Interviewer: Which surface does the binder cover on this target, the filamentous hemagglutinin N-terminal domain-containing protein from Campylobacter jejuni?

Designer: Largely hydrophobic strands and the loops beside them. The binder, a 90-residue minibinder, pairs its second strand with a target strand and lays its helices alongside. All the structures and outcomes here are computed, and none is measured.

Interviewer: The target sequence, possibly one domain of the protein, is: MKKMSKHIVLSFVVSSLLFSQAYALPSGGKFTHDSTGSISSSNGTMNITGNKGAGTGGNNFVIQWGGGFNIGQNESVNFNGKNQNYLNIAYQKDASKIDGALNGGNNNIFLVNPMGVLIGKTGTITAGNL

The starting binder is: MYYYVDIKSKDDDSKAIMLVALPNGKDLKEIYKNSKDIYLDALIDFLKRELEKKKKDKLSLTIRIIKGDKEKVYDVIIDAKTKEVFFEEN

Co-folded model of the target and the binder:
């Protein structure tokens, strides 16, 4: 029976923790399931807009984040539009960390991560503010 | 406001945590009822990416909806081919 060395496992965990800051804003986002839209970022702020009239069900947008979904302390992610459903699927080895602002506006925001979602002390989740 | 939705497969180690952020006054049940295809498509696509080597046609899940210190648990069966969703309340 094969045993895994404690030193190998510990070293891997430590290395992962040291690089947790590599991608602060969400990265590698791609609209899928016949949904389309735009993703742009500047100066720590990301704007996500679904293209009405495309995708499944008209108001439903699926975004797959191959680089992960995290928001750093001084960063913001804005979901634009009204009465849109944004489903975000994050592919990363650890929980999505929300240390900045996730602004859903008048939209329904879903974020799926099998490793979980952690809302940090500085993180905010805002929806329905208008 | 937001909730956590804990999704666990009954058939393997697949799982997901979903954060749901809704405008004030909206209910997750109402949104799911009107958007069931987005849940199904997103869940299938997510699991498909993790399970392409396993090739499953049907997903048996436990879904826990956590709001504050209260929770509701559902057993859910999703047919990946027909996209039918069946709920059983626990």
């Amino acid at each position: 029976m094969k045993k895994m060395s404690k030193h190998i496992v510990l070293s891997f965990v430590v290395s992962s923790l040291l690089f947790s800051q590599a991608y602060a804003l969400p990265s590698g986002g791609k609209f899928t399931h016949d949904s389309t839209g735009s993703i742009s970022s500047s100066n720590g702020t990301m704007n996500i807009t679904g293209n009405k009239g495309a995708g499944t069900g008209g108001n439903n947008f699926v975004i797959q984040w191959g680089g992960g979904f995290n928001i750093g302390q001084n960063e913001s992610v804005n979901f634009n539009g009204k009465n849109q459903n944004y489903l975000n699927i994050a592919y990363q080895k650890d929980a999505s960390k929300i240390d900045g602002a996730l602004n859903g506006g008048n939209n329904n925001i879903f974020l799926v991560n099998p490793m979980g979602v952690l809302i940090g002390k500085t993180g905010t989740i805002t929806a329905g503010n208008l | 406001m937001y909730y956590y939705v804990d999704i666990k497969s009954k058939d393997d180690d697949s799982k997901a945590i979903m954060l749901v952020a809704l405008p004030n006054g909206k209910d997750l049940k109402e949104i799911y009822k009107n958007s069931k295809d987005i849940y199904l498509d997103a869940l299938i696509d997510f699991l498909k990416r993790e399970l392409e080597k396993k090739k499953k046609d049907k997903l048996s899940l436990t879904i826990r909806i956590i709001k504050g210190d209260k929770e509701k648990v559902y057993d859910v069966i999703i047919d990946a081919k027909t996209k039918e969703v069946f709920f059983e309340e626990n």

Each round alters the best design so far, the template. What happens with Tyr2→His?

Designer: Tyr2, on the binder's first strand, rests against the target's Ile119 and Ile125. Computed binding holds steady, so the template stays. Histidine keeps those contacts, suggesting that a smaller ring can cover this patch.

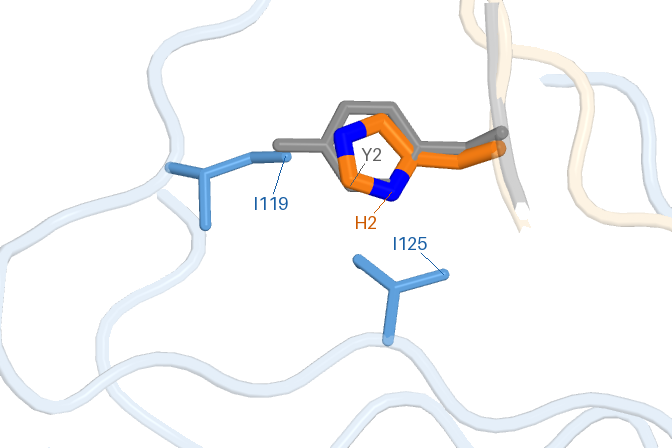
Tyr2→His beside Ile119 and Ile125, with the old side chain gray, the new one orange and target residues blue. These views use one predicted model apiece and draw its polar contacts as dashes; only those that persist from model to model count as bonds in the text.

Interviewer: What about Ile17→Thr/Glu50→Val?

Designer: Ile17, on the second strand, forms a backbone hydrogen bond with the target's Asn113 and touches Gly116. Glu50, on the second helix, grazes the target's Tyr91. Computed binding goes up, and both changes enter the template. Thr17 keeps the old contacts, while Val50 packs against the target's Pro114. A nonpolar side chain plausibly suits that proline better than a charged one, but neither change is tried alone.

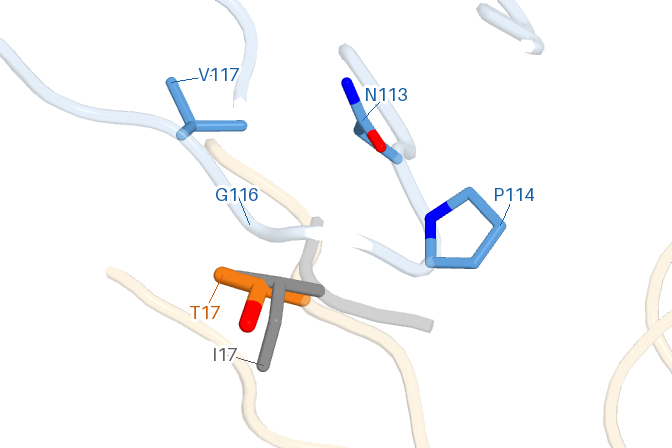
Ile17→Thr near the target's Asn113, Pro114, Gly116 and Val117.

Interviewer: And Leu19→Met/Asp41→Asn?

Designer: Leu19 pairs its backbone with the target's Leu111 and leans on Val117, while Asp41, on the second helix, only brushes the target's His33. There is no real shift in computed binding, and neither is kept. Methionine adds packing against Leu111 and Ile125, and Asn41 remains peripheral. The extra reach may be offset by the cost of ordering a flexible side chain.

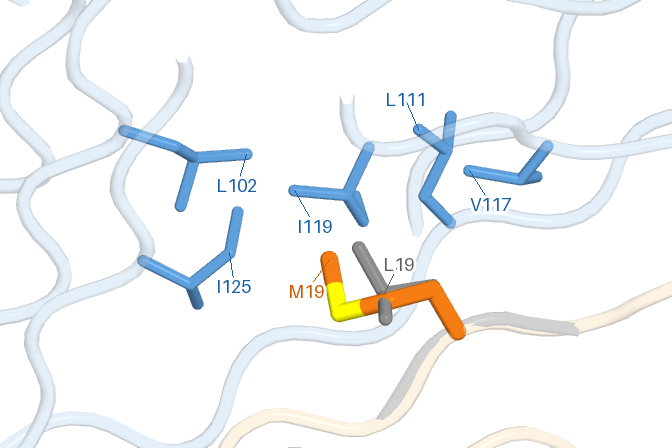
Leu19→Met among the target's Leu111, Val117 and Ile125.

Interviewer: How does Lys15→Glu/Ser35→Ala fare?

Designer: Lys15, on the second strand, skims the target's Pro114, and Ser35, in a loop, skims its Asn60 and Asn85. Computed binding stays level, as does the template. The replacements touch those residues just as lightly, which probably explains why even a charge reversal passes unnoticed.

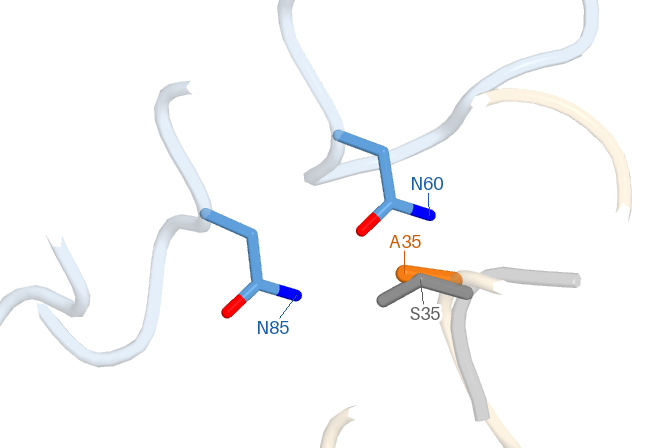
Ser35→Ala near the target's Asn60 and Asn85.

Interviewer: What does Asp45→Ser do?

Designer: Asp45, on the second helix, hydrogen-bonds to the target's His33. The change leaves computed binding about where it was and is dropped. Serine hardly reaches the histidine, so that bond seems to contribute little, perhaps because water can satisfy both partners.

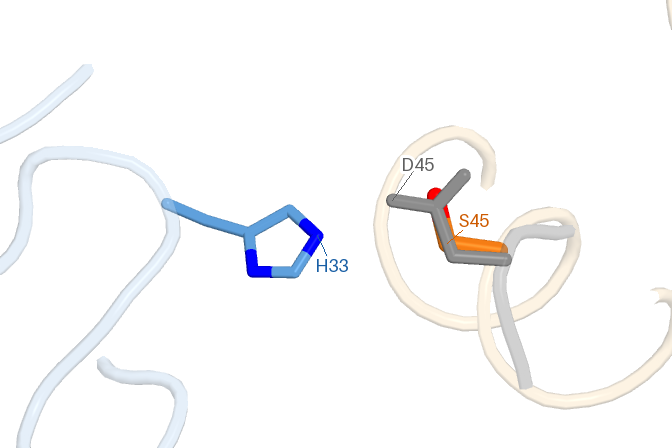
Asp45→Ser beside the target's His33.

Interviewer: And Lys15→Phe?

Designer: The lysine, again, has only a glancing contact with the target's Pro114. Computed binding goes down, so Lys15 stays. Phenylalanine gets no firmer hold on the proline. Elsewhere, the binder's Tyr4 gains contact with Val117 and its Arg49 loses Tyr91. A large hydrophobic ring with nothing to bury against may be the trouble, though the contacts don't settle it.

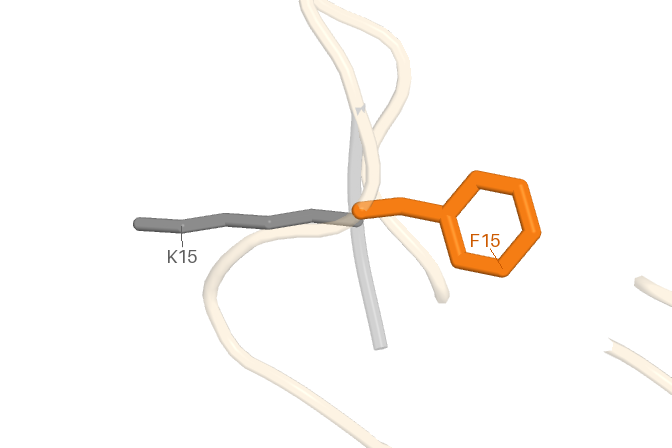
Lys15→Phe, with no target residue close enough to be drawn.

Interviewer: What comes of Tyr4→Met?

Designer: In this template Tyr4, on the first strand, lies just within reach of the target's Val117 and Ile119. Computed binding is essentially unchanged, and methionine is not adopted. It does pack against Val117, but that contact apparently adds little.

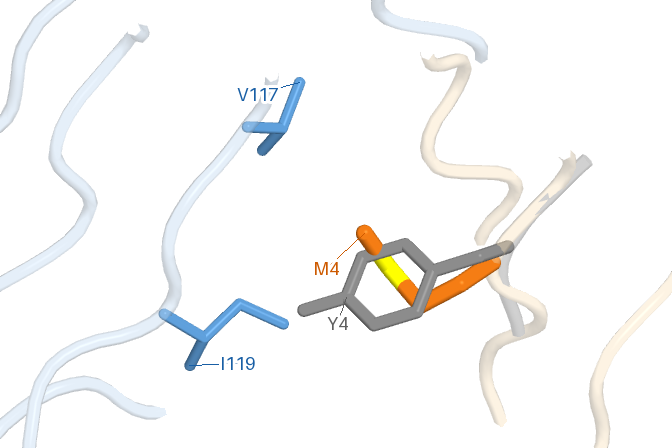
Tyr4→Met near the target's Val117 and Ile119.

Interviewer: And Tyr4→Ile?

Designer: It replaces the same tyrosine, loosely touching Val117 and Ile119. Up goes computed binding, and Ile4 joins the template. Isoleucine itself only grazes Ile119, but the binder's Leu19 now packs against the target's Leu111. The benefit may be indirect: a side chain branched next to the backbone favors strand geometry and could help seat its neighbors.

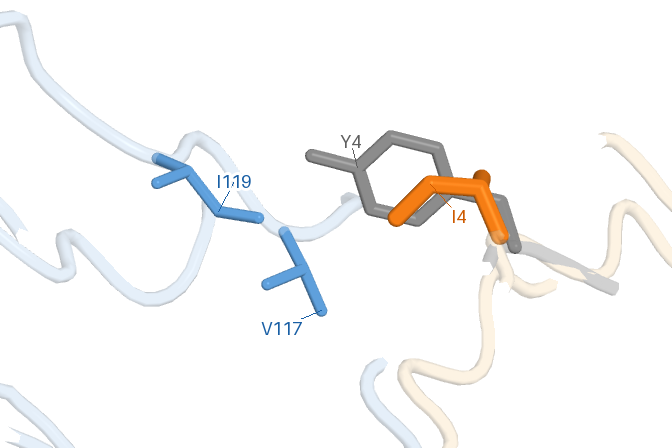
Tyr4→Ile near the target's Val117 and Ile119.

Interviewer: What about Ile38→Leu?

Designer: Ile38, on the second helix, sits against the target's His33 and Asn60. Computed binding scarcely moves, so isoleucine remains. Leucine keeps Asn60 but gives up His33, and the binder's Arg49 loses Tyr91. The site seems to accept either shape.

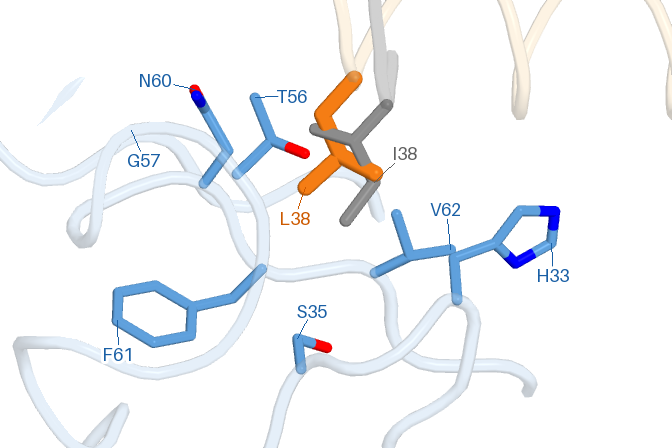
Ile38→Leu near the target's His33, Gly57, Asn60 and Val62.

Interviewer: How about Tyr2→Ile/Tyr39→Met?

Designer: Tyr2 covers the target's Ile119 and Ile125. Tyr39, on the second helix, packs against the target's Asn60, Asn85, Leu87 and Phe110, and hydrogen-bonds to the backbone of Tyr86. Together the changes send computed binding up, and both are carried forward. Ile2 retains only Ile125, while Met39 keeps the packing without the hydrogen bond. The binder's Leu19 trades side-chain contact with Leu111 for Ile125, and its Ile38 gains Gly57. Slimmer side chains may let the surfaces fit more closely, but the credit can't be divided.

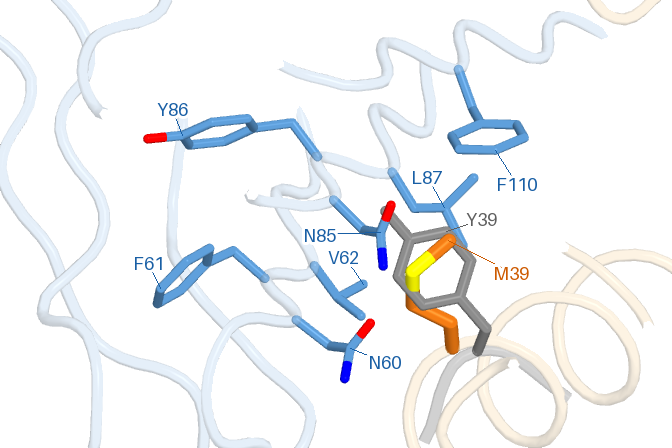
Tyr39→Met among the target's Asn60, Asn85, Tyr86, Leu87 and Phe110.

Interviewer: What happens with Ala21→Ile?

Designer: Ala21, on the second strand, meets the target only through backbone pairing with Ile109. Computed binding goes up, making this the new template. Isoleucine preserves the pairing and packs against Leu102, Ile109 and Ile125, likely filling hydrophobic space that a methyl group leaves empty. The following binder loop also engages: Pro23 touches the target's Leu130, and Asn24 hydrogen-bonds to Gly128 and Asn129.

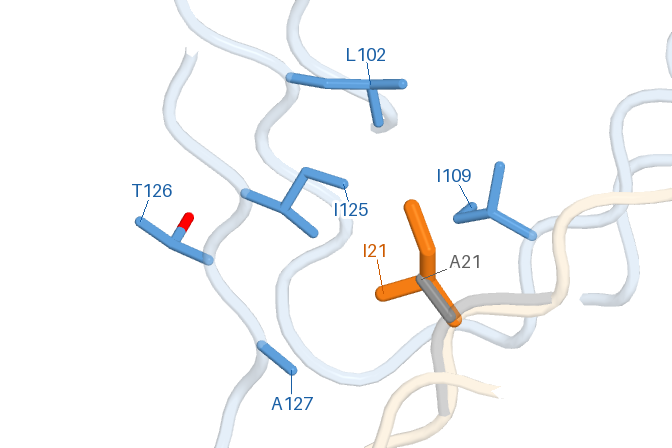
Ala21→Ile among the target's Leu102, Ile109 and Ile125.

Interviewer: And Ser35→Asn?

Designer: In the current template, this loop serine has no lasting contact with the target. Computed binding comes out about the same, and serine stays. Asparagine just brushes the target's Asn59, Asn60 and Asn85, probably too loosely to matter.

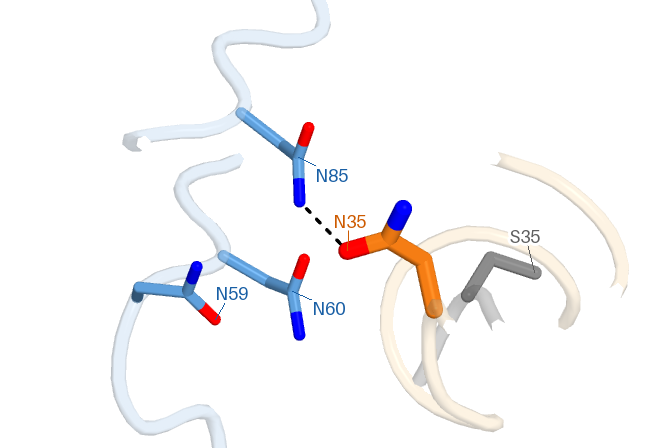
Ser35→Asn near the target's Asn59, Asn60 and Asn85.

Interviewer: What does Leu51→Tyr do?

Designer: Leu51 is on the second helix, out of steady reach of the target. The swap makes no appreciable difference to computed binding and is set aside. Tyrosine finds no partner on the target either, so its ring presumably has nothing to add.

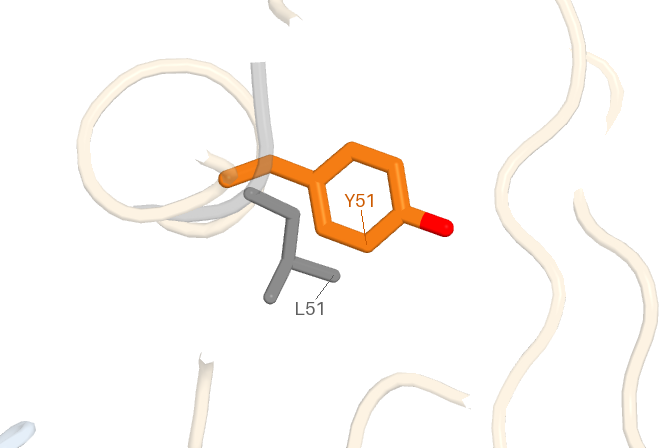
Leu51→Tyr, with no target residue near enough to be drawn.

Interviewer: And Lys8→Thr?

Designer: Lys8, on the first strand, also lies off the interface. Computed binding is flat, and the template keeps lysine. Threonine makes no steady contact. The binder's Asn24 loses a backbone bond to the target's Leu130, apparently at little cost.

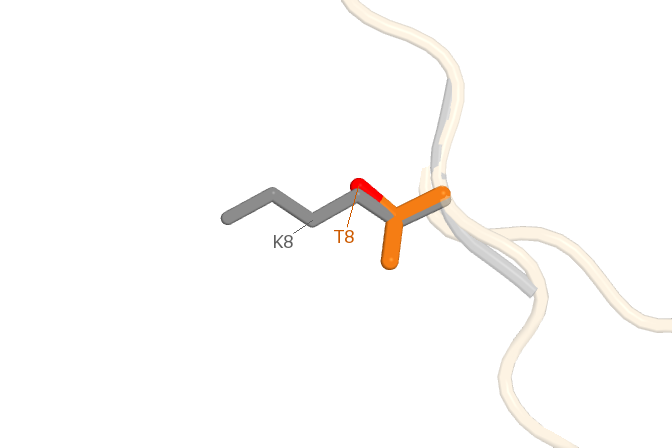
Lys8→Thr, with no target residue within drawing range.

Interviewer: How does Ala16→Thr/Lys26→Asn turn out?

Designer: Ala16, on the second strand, lightly touches the target's Val112, Asn113 and Pro114. Lys26, in the loop after that strand, hydrogen-bonds to the target's Asn83 and Asn108 and lies against Leu130. Computed binding goes down, and both changes are discarded. Thr16 gains a hydrogen bond to the Asn113 backbone, but Asn26 holds only Asn108. The binder's Pro23 also loses Leu130, and its Asn24 loses the bonds to Gly128 and Asn129. The shorter side chain may loosen the loop, or threonine may crowd its site; this round can't separate them.

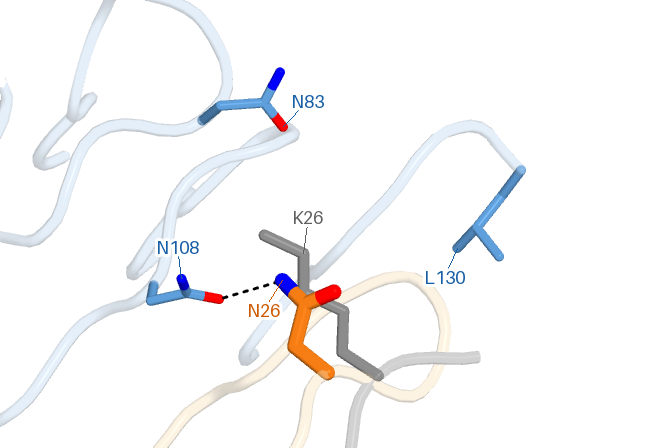
Lys26→Asn near the target's Asn83, Asn108 and Leu130.

Interviewer: What about Asn24→Glu?

Designer: Asn24 makes backbone bonds to the target's Gly128 and Leu130, and both hydrogen-bonds to and packs against Asn129. Computed binding neither rises nor falls noticeably, so asparagine remains. Glutamate keeps the Gly128 bond and the Asn129 packing but loses the rest, and the binder's Lys26 loses its bond to Asn108. These individual polar links look dispensable while the loop stays in place.

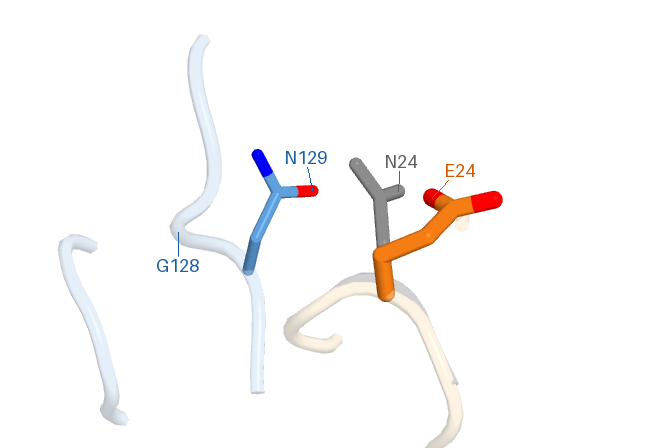
Asn24→Glu beside the target's Gly128 and Asn129.

Interviewer: And Ile2→His/Ala16→Tyr?

Designer: Ile2 rests on the target's Ile125, and Ala16 sits lightly by its Val112, Asn113 and Pro114. Computed binding goes down sharply, and the template stands. His2 touches Ile119 and Ile125, and Tyr16 packs against Pro114. Meanwhile the binder's Leu19 loses Ile125, and its Asn24 loses the Asn129 packing and the Leu130 bond. Histidine was tolerated at position 2 earlier, so I suspect the bulky tyrosine.

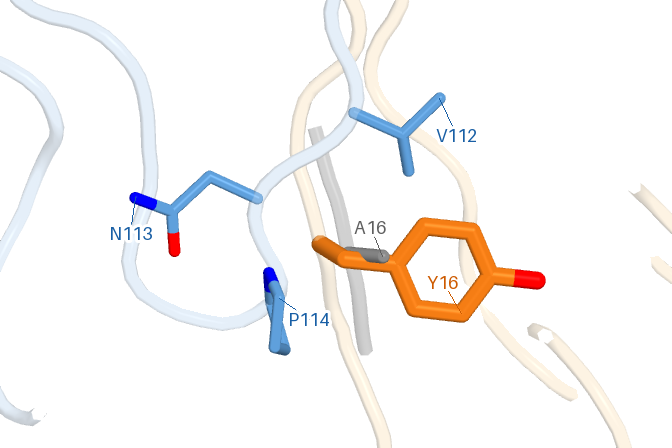
Ala16→Tyr, one of the paired changes, by the target's Val112, Asn113 and Pro114.

Interviewer: What does Ala16→Tyr do alone?

Designer: It replaces that same small alanine beside Val112, Asn113 and Pro114. Again computed binding goes down steeply, so tyrosine is enough to cause a large drop, and alanine stays. Tyr16 packs against Pro114, but the binder's Val50 loses that proline and its Asn24 loses the Leu130 bond. The ring probably wedges into a tight spot and displaces existing packing.

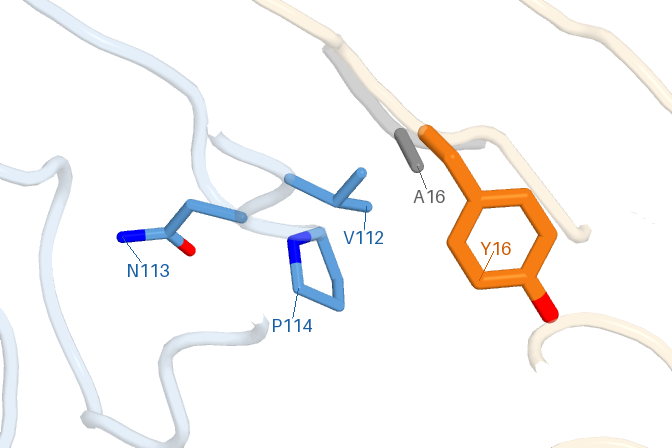
Ala16→Tyr alone, by the target's Val112, Asn113 and Pro114.

Interviewer: Which design is best overall?

Designer: The one carrying Tyr2→Ile/Tyr4→Ile/Ile17→Thr/Ala21→Ile/Tyr39→Met/Glu50→Val. Its computed binding is far above the starting design's, and its interface is predicted with confidence.

Its sequence is: MIYIVDIKSKDDDSKATMLVILPNGKDLKEIYKNSKDIMLDALIDFLKRVLEKKKKDKLSLTIRIIKGDKEKVYDVIIDAKTKEVFFEEN

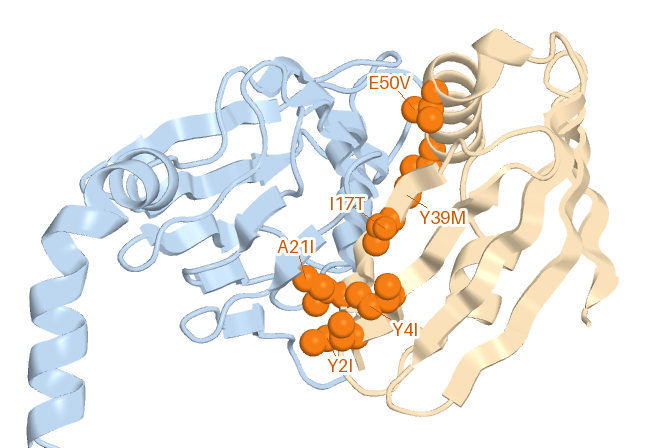
The whole final complex, with the target pale blue, the binder pale orange and side chains that differ from the start as orange spheres.

Interviewer: So what does this target want from a binder?

Designer: The predictions favor a paired strand surrounded by well-fitted hydrophobic side chains. Binder positions 17, 19 and 21 make backbone bonds to the target's Asn113, Leu111 and Ile109. Position 21 wants enough nonpolar bulk, such as isoleucine, to reach Leu102 and Ile125, while leucine suffices at 19. The binder's Met18 and Val20 cover the target's Phe110. On the first strand, isoleucine is favored at 4 and fits at 2.

On the second helix, the favored design sets Met39 against the target's Leu87 and Phe110, and Phe46 and Val50 against Tyr91 and Pro114. The changes at 2, 17, 39 and 50 are supported only in pairs. In the loop, a long polar side chain like Lys26 seems worth keeping to reach the target's Asn83 and Asn108.

The predictions argue against bulk at binder position 16, where alanine does best of those tried, and against phenylalanine at 15. They show little to gain from the swaps tried at peripheral positions such as 8, 35 and 51, or from adding a contact that displaces the packing around it.